# Fitting an antibody to a charged and hydrophobic nucleotidyltransferase surface

How does an antibody cover greasy side chains while satisfying the charges beside them? This site, on a nucleotidyltransferase domain-containing protein from the Bacteroidota/Chlorobiota group, combines a helix bearing both kinds of residue with an exposed strand edge.

Target sequence: MDKRTFKIIANYIEYIRGKNIPIKKAYLFGSYARNSYSTNSDIDLALILGELTPENKFDTQVQLLLLASDIDTRIEPHPFGLKDFNHSNPFASEIIKTGIEVL

Starting antibody Fv: VH: QVQLVQSGAEVKKPGASVKVSCKASGYTFTDHVMQWVRQAPGQGLEWMGEIWTDTGETEYTENFKDRVTMTRDTSTSTVYMELSSLRSEDTAVYYCARTDMKNVLVYGMDVWGQGTLVTVSS VL: DIQMTQSPSSLSASVGDRVTITCGASENISYRLNWYQQKPGKAPKLLIYGASNLADGVPSRFSGSGSGTDFTLTISSLQPEDFATYYCQNFNLDGRTFGQGTKVEIK

Predicted starting complex, target first:
Amino acid sequence: MDKRTFKIIANYIEYIRGKNIPIKKAYLFGSYARNSYSTNSDIDLALILGELTPENKFDTQVQLLLLASDIDTRIEPHPFGLKDFNHSNPFASEIIKTGIEVL
Amino acid sequence: QVQLVQSGAEVKKPGASVKVSCKASGYTFTDHVMQWVRQAPGQGLEWMGEIWTDTGETEYTENFKDRVTMTRDTSTSTVYMELSSLRSEDTAVYYCARTDMKNVLVYGMDVWGQGTLVTVSS
Amino acid sequence: DIQMTQSPSSLSASVGDRVTITCGASENISYRLNWYQQKPGKAPKLLIYGASNLADGVPSRFSGSGSGTDFTLTISSLQPEDFATYYCQNFNLDGRTFGQGTKVEIK
Repeated sequence: MDKRTFKIIANYIEYIRGKNIPIKKAYLFGSYARNSYSTNSDIDLALILGELTPENKFDTQVQLLLLASDIDTRIEPHPFGLKDFNHSNPFASEIIKTGIEVL
Repeated sequence: QVQLVQSGAEVKKPGASVKVSCKASGYTFTDHVMQWVRQAPGQGLEWMGEIWTDTGETEYTENFKDRVTMTRDTSTSTVYMELSSLRSEDTAVYYCARTDMKNVLVYGMDVWGQGTLVTVSS
Repeated sequence: DIQMTQSPSSLSASVGDRVTITCGASENISYRLNWYQQKPGKAPKLLIYGASNLADGVPSRFSGSGSGTDFTLTISSLQPEDFATYYCQNFNLDGRTFGQGTKVEIK
């Protein structure tokens, strides 16, 4: 991960935490984690939240994306509940195996 | 055991250069940033700059940017700091120290090398 | 550049005393402050990171507090091994400025 990407992620996580979003862990994944990104690539972030329910998931995802646009429009947030971020979820399992822990 | 081992003490003339090495062991070298900090005799700590060991990207303080070069060799898990155009006021102990990148909000220089004394005298 | 100013520059204390060291930043640094301990002839050791988080292996008698521009390191009951010099450090991504140090000596 390069310094510019680290700064963007740091600013975003600090910003969403300042909005009282209960983030517990975060991973960078995708092309930015592999250093294979282009100008059109998303900064893919898995955000593991203390609470994420089916009832609030859509509103939470919209909020995270709107807040990302205040920092850097390349940020693509992917929210997970704490109990859903494990090896029994194929998407989460790939992120755990290949992603970069940033929180 | 996480460890940073630096090269030995050096004595230099004004105008010369010095290259200090810092060998890392016991952790994944490319998962951390390496810092360089110096301390003149009886003085406080002065941050010189850093190298991102994954990408090789560097940042130097204004005071050193024209005279310092930091490099790394990922095959040997070693960082190098080269300071040129040495002056008597560059006499100091030079430390390498790592910072963890696993928390973008809070982090510190958690492991330090033993220090390298560089003496610059005419 | 953010200047970091420690107070006092030195102090004398007895074993068992409560010791307080302050660090002021020239501008708001939020919680982006570390504390280090250094004994003569040794490398510095991280004590506190992010203003208040105790580093691994650091005794609970050490604590940090503050945010913005004013920070405090407290040693609740000074031990013989705590006689050392203490440094605060700003740790934002654009620079990492140390305070001038506070020497804690035996009375």

All structures and binding effects described here are computed, not measured. Numbering runs sequentially along each chain, and each round mutates the running best.

At the outset, heavy CDR-H2 meets the target's N-terminus and Lys3. Heavy CDR-H3 covers the helix around target Phe6 and pairs with the strand at Val102 and Leu103. The light chain faces target Lys7 and Glu14.

## The rim around target Glu14

Problem: Light Ser30 only grazes target Glu14. What does light S30K do in round 1?

Solution: The mutant is predicted to bind much more tightly and becomes the running best. Lys30 forms a salt bridge with Glu14, probably because it has the reach and charge that serine lacks.

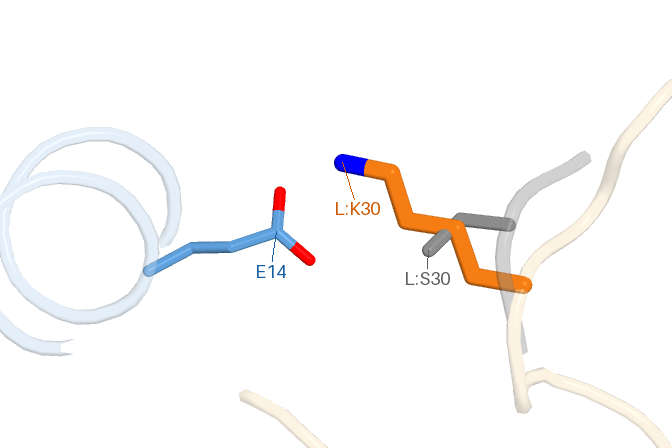
Light S30K beside target Glu14, with the old side chain gray, the new one orange and target residues blue. These views use one predicted model apiece and draw its polar contacts as dashes; the discussion ignores those that don't recur across predictions.

Problem: Round 2 combines light K30R, at that salt bridge, with heavy T53P, where threonine has no stable target contact. How does the pair fare?

Solution: It is expected to hurt. Arg30 keeps the bridge and packs against Glu14, but light Tyr31 loses its hydrogen bond to that glutamate. Heavy Pro53 makes no lasting contact. Either a bulkier cation or a constrained loop could be responsible.

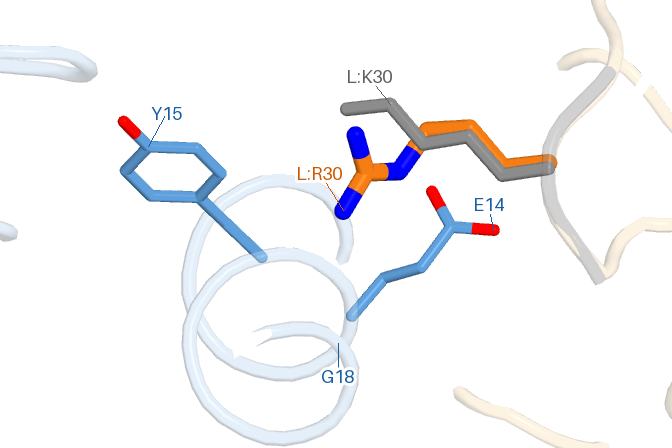
Light K30R near target Glu14, Tyr15 and Gly18, with the old binder overlaid on the new pose.

## The heavy loops along the helix and N-terminus

Problem: Heavy Met101 rests against target Phe6. What follows from heavy M101L in round 3?

Solution: Predicted binding weakens. Leucine still meets Phe6, but heavy Glu57 loses its hydrogen bond to the target's Lys3 backbone. The branched side chain may shift the fit.

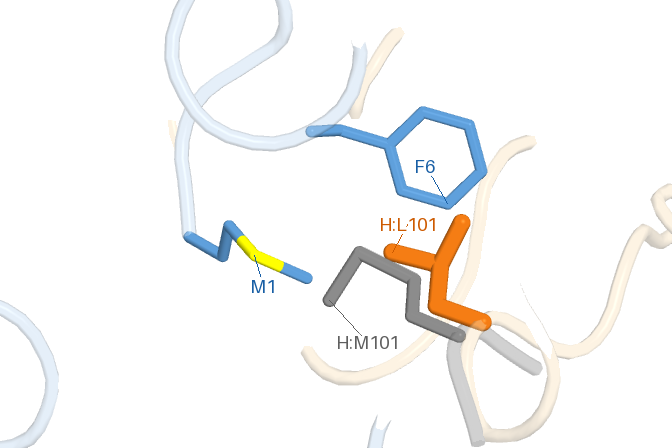
Heavy M101L with target Met1 and Phe6.

Problem: Heavy Asp54 hydrogen-bonds to target Asn35 and the Met1 backbone. What happens with heavy D54P in round 4?

Solution: Predicted binding is essentially unchanged, and Asp54 stays. Proline merely brushes Met1, while light Lys30 gains packing against target Glu14. The lost bonds may be worth little, or their loss may be offset.

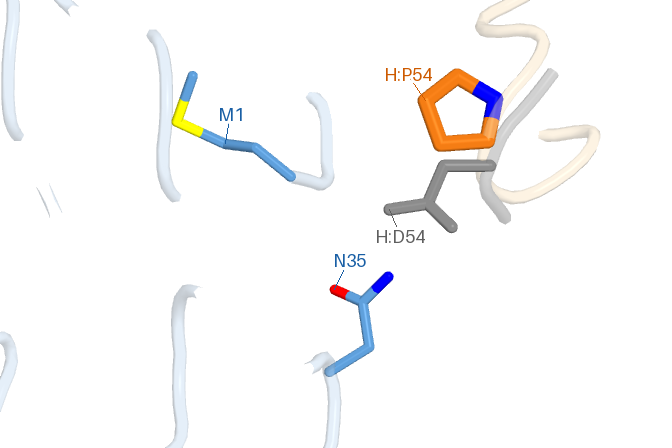
Heavy D54P with target Met1 and Asn35.

Problem: Heavy Leu105 nestles among target Ile13, Glu14, Arg17 and Leu103. How does heavy L105F fare in round 5?

Solution: It is predicted to diminish binding sharply. Phenylalanine touches the same residues, yet heavy Asp54 loses target Asn35 and light Leu93 loses target Phe6. The ring plausibly pushes the whole antibody out of position.

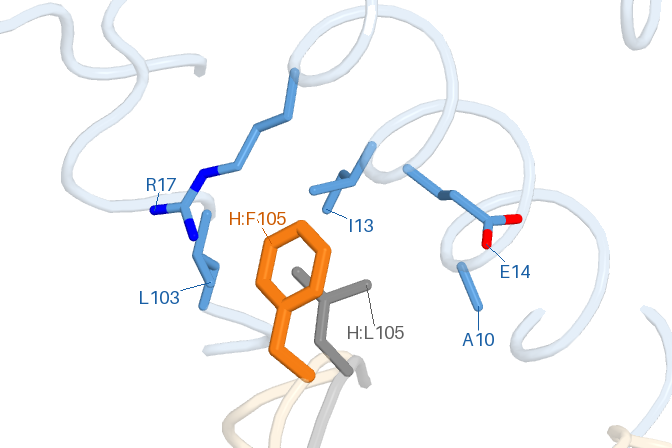
Heavy L105F among target Ala10, Ile13, Glu14, Arg17 and Leu103.

Problem: Heavy Val104 sits against target Phe6, Ile9, Ala10 and Val102, and its backbone hydrogen-bonds to that of Val102. What does heavy V104F bring in round 6?

Solution: It is expected to hurt badly. No reliable binding arrangement emerges, suggesting that this hollow is too small for a ring.

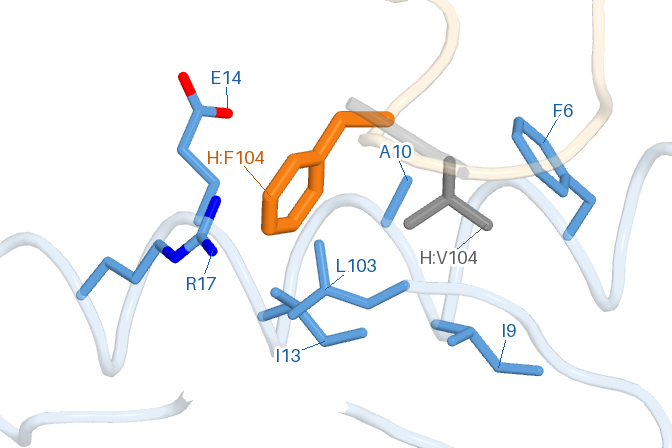
Heavy V104F with target Phe6, Ile9, Ala10, Ile13, Glu14, Arg17 and Leu103.

Problem: Heavy Trp52 covers target Asp2, Lys3 and Phe6, while heavy Asn103 skims target Val102 and Leu103. What comes of heavy W52D and N103Y in round 7?

Solution: The pair is predicted to bind far more weakly, and the complex cannot be modelled with confidence. Replacing a broad ring with an acid near Asp2 is a plausible cause, but Tyr103 may contribute.

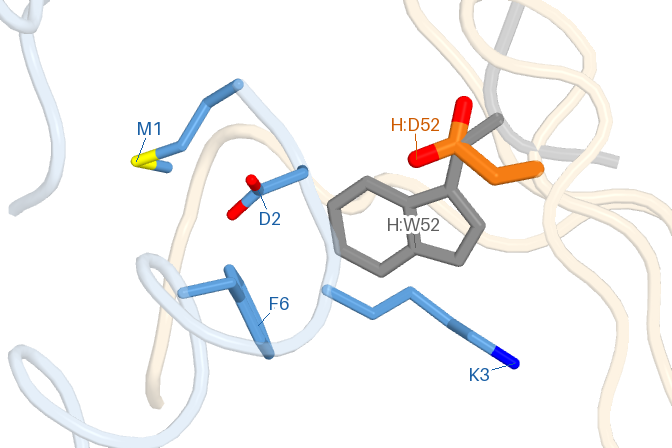
Heavy W52D with target Met1, Asp2, Lys3 and Phe6.

Problem: Round 8 revisits heavy M101L, against target Phe6, adding heavy G108F, where glycine has no steady target contact. What is the result?

Solution: The pair is predicted to boost binding and becomes the running best. Leu101 packs against Phe6, while Phe108 makes no persistent contact. Since M101L alone was unfavorable, Phe108 appears to make the difference, perhaps by bracing CDR-H3.

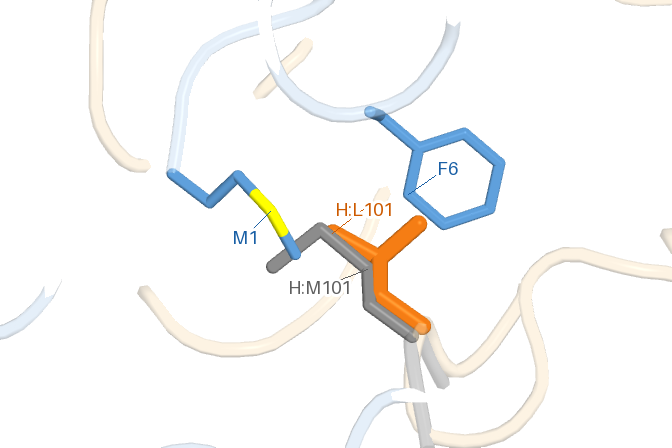
Heavy M101L beside target Met1 and Phe6.

## The light loops and neighboring CDR-H3

Problem: Light Tyr31 hydrogen-bonds to target Glu14, light Arg32 salt-bridges to it, and heavy Asn103 grazes target Phe6, Val102 and Leu103. How do light Y31L, light R32H and heavy N103Y fare in round 9?

Solution: Predicted binding falls steeply. Leu31 leaves the target, His32 hardly reaches Glu14, and Tyr103 only skims Val102. Heavy Lys102 gains packing and a salt bridge with target Glu101, evidently too little to compensate. Stripping partners from Glu14 is a likely cause, though Tyr103 remains a suspect.

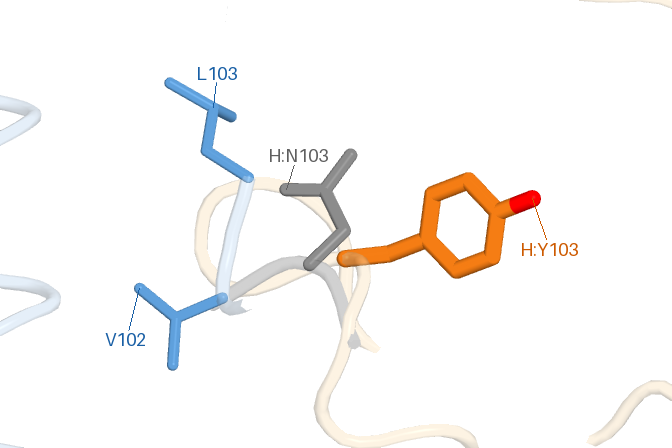
Heavy N103Y with target Val102 and Leu103.

Problem: Light Asp94 forms a salt bridge with target Lys7, and light Tyr31 still bonds to Glu14. What do light Y31P and D94Y do in round 10?

Solution: They are expected to hurt. Pro31 loses contact, and Tyr94 hydrogen-bonds to target Asn11 instead, while light Lys30 packs against Glu14. The missing charge pair or the proline's backbone constraint could explain the decline.

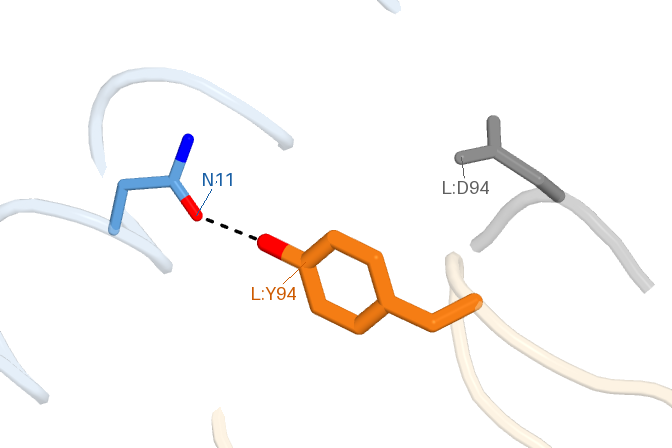
Light D94Y near target Asn11, with the old binder superimposed on the new pose.

Problem: Heavy Leu101 contacts target Phe6, whereas light Gly95 and Arg96 have no regular target partner. What follows from heavy L101I with light G95T and R96L in round 11?

Solution: This design is predicted to bind more tightly and takes over as the running best. Ile101 still meets Phe6, and neither light residue gains a partner. The contacts do not explain the gain, and no mutation can be credited individually.

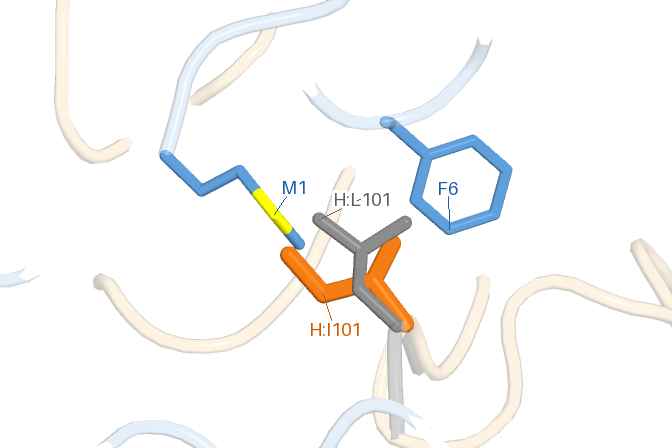
Heavy L101I with target Met1 and Phe6.

## The polar edges of the site

Problem: Heavy Asp54 bonds to the target's Met1 backbone, and heavy Asn103 lightly touches target Phe6, Val102 and Leu103. What about heavy D54G and N103S in round 12?

Solution: Together they are predicted to diminish binding. Gly54 loses contact, Ser103 keeps the same faint contacts, and heavy Val104 picks up target Ile13. Proline also removed the Met1 bond without a net cost, so glycine's flexibility or the serine seems a likelier explanation.

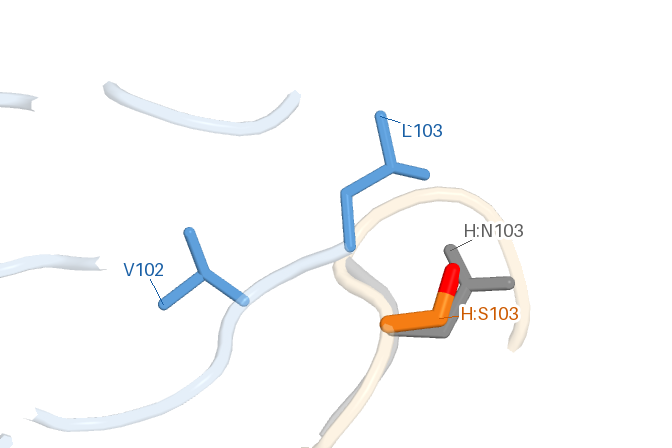
Heavy N103S with target Val102 and Leu103.

Problem: Light Tyr31 packs against and hydrogen-bonds to target Glu14, beside the salt bridge from light Arg32. What do light Y31I and R32K do in round 13?

Solution: Predicted binding holds about level, and neither is kept. Ile31 loses contact, but Lys32 preserves the bridge. Compared with round 9, this suggests that the positive charge matters more than the tyrosine.

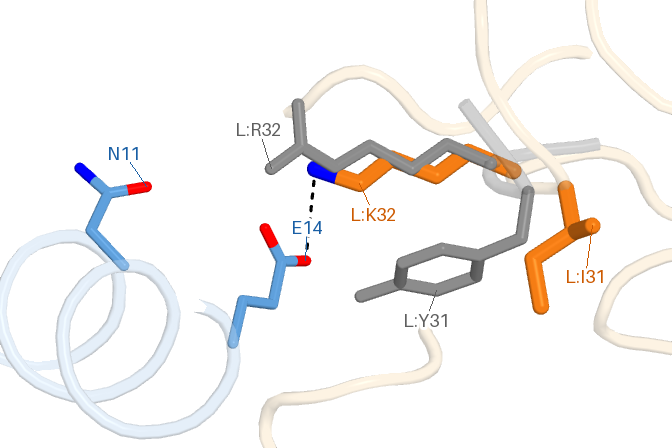
Light R32K and Y31I with target Asn11 and Glu14.

Problem: Heavy Glu50 and light Asp94 salt-bridge to target Lys3 and Lys7 respectively, and heavy Ile101 touches target Phe6. How do heavy E50Y, heavy I101L and light D94N fare in round 14?

Solution: The trio is predicted to bind much more weakly. Tyr50 only packs against Lys3, Asn94 hydrogen-bonds to Lys7, and Leu101 keeps Phe6. Heavy Val104 gains target Ile13, but heavy Trp52 loses packing with target Met1, as does light Tyr31 with Glu14. Neutralizing the acids probably matters, though their shares cannot be separated from the leucine's.

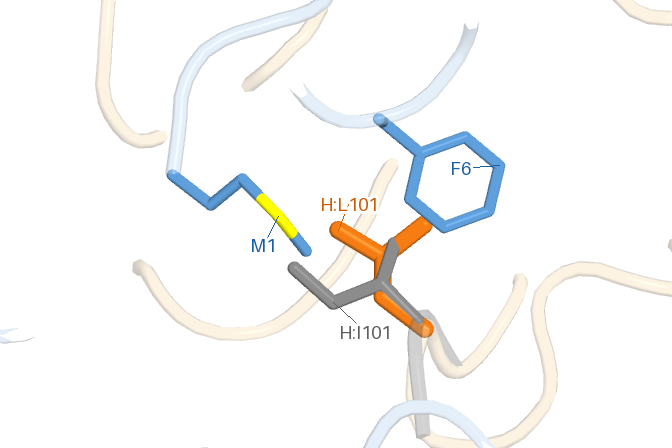
Heavy I101L with target Met1 and Phe6.

Problem: Heavy Glu59 also forms a salt bridge with target Lys3. What does heavy E59W do in round 15?

Solution: It is expected to make little difference, so Glu59 stays. Tryptophan packs against Lys3, the light Leu93 backbone hydrogen-bonds to that lysine, and heavy Val104 reaches target Ile13. These gains may offset the lost bridge while heavy Glu50 remains.

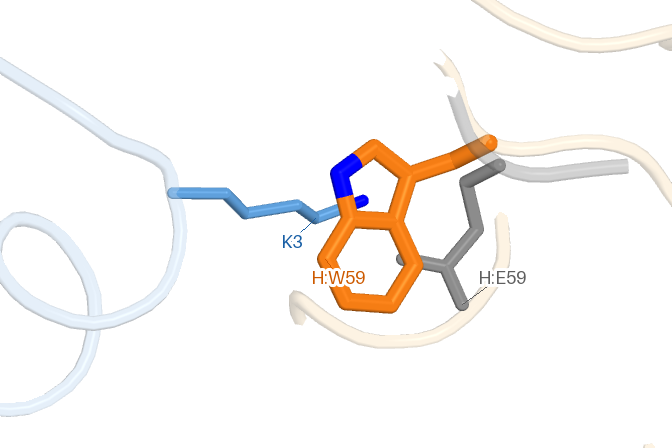
Heavy E59W with target Lys3.

## What this surface asks of a binder

The best design comes from round 11 and carries heavy M101I and G108F with light S30K, G95T and R96L. It is predicted to bind far more tightly than the start, through a confidently modelled interface.

Final sequence: VH: QVQLVQSGAEVKKPGASVKVSCKASGYTFTDHVMQWVRQAPGQGLEWMGEIWTDTGETEYTENFKDRVTMTRDTSTSTVYMELSSLRSEDTAVYYCARTDIKNVLVYFMDVWGQGTLVTVSS VL: DIQMTQSPSSLSASVGDRVTITCGASENIKYRLNWYQQKPGKAPKLLIYGASNLADGVPSRFSGSGSGTDFTLTISSLQPEDFATYYCQNFNLDTLTFGQGTKVEIK

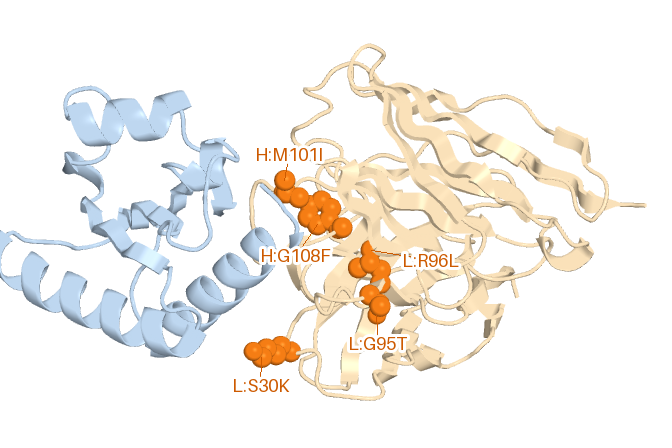
The whole final complex, with the target pale blue, the binder pale orange and side chains that differ from the start as orange spheres.

The predictions favor a closely fitted hydrophobic center. Heavy Val104 and Leu105 suit the surface between the target's helix and strand, with heavy Lys102 and Val104 pairing along the strand's backbone. Heavy Trp52, Ile101 and Tyr107 cover target Phe6. Supporting residues such as heavy Phe108 may help without touching the target.

Around that center, they favor complementary charges: light Lys30 and a cation at light 32 for target Glu14, heavy Glu50 for Lys3, and light Asp94 for Lys7. The clearest single gain is Lys30, while the evidence for the acids and Trp52 comes from combined mutations. Heavy 59 and light 31 appear more forgiving. The changes to avoid are phenylalanine at heavy 104 or 105, and combinations that strip away the target's charged partners or the tryptophan over Phe6.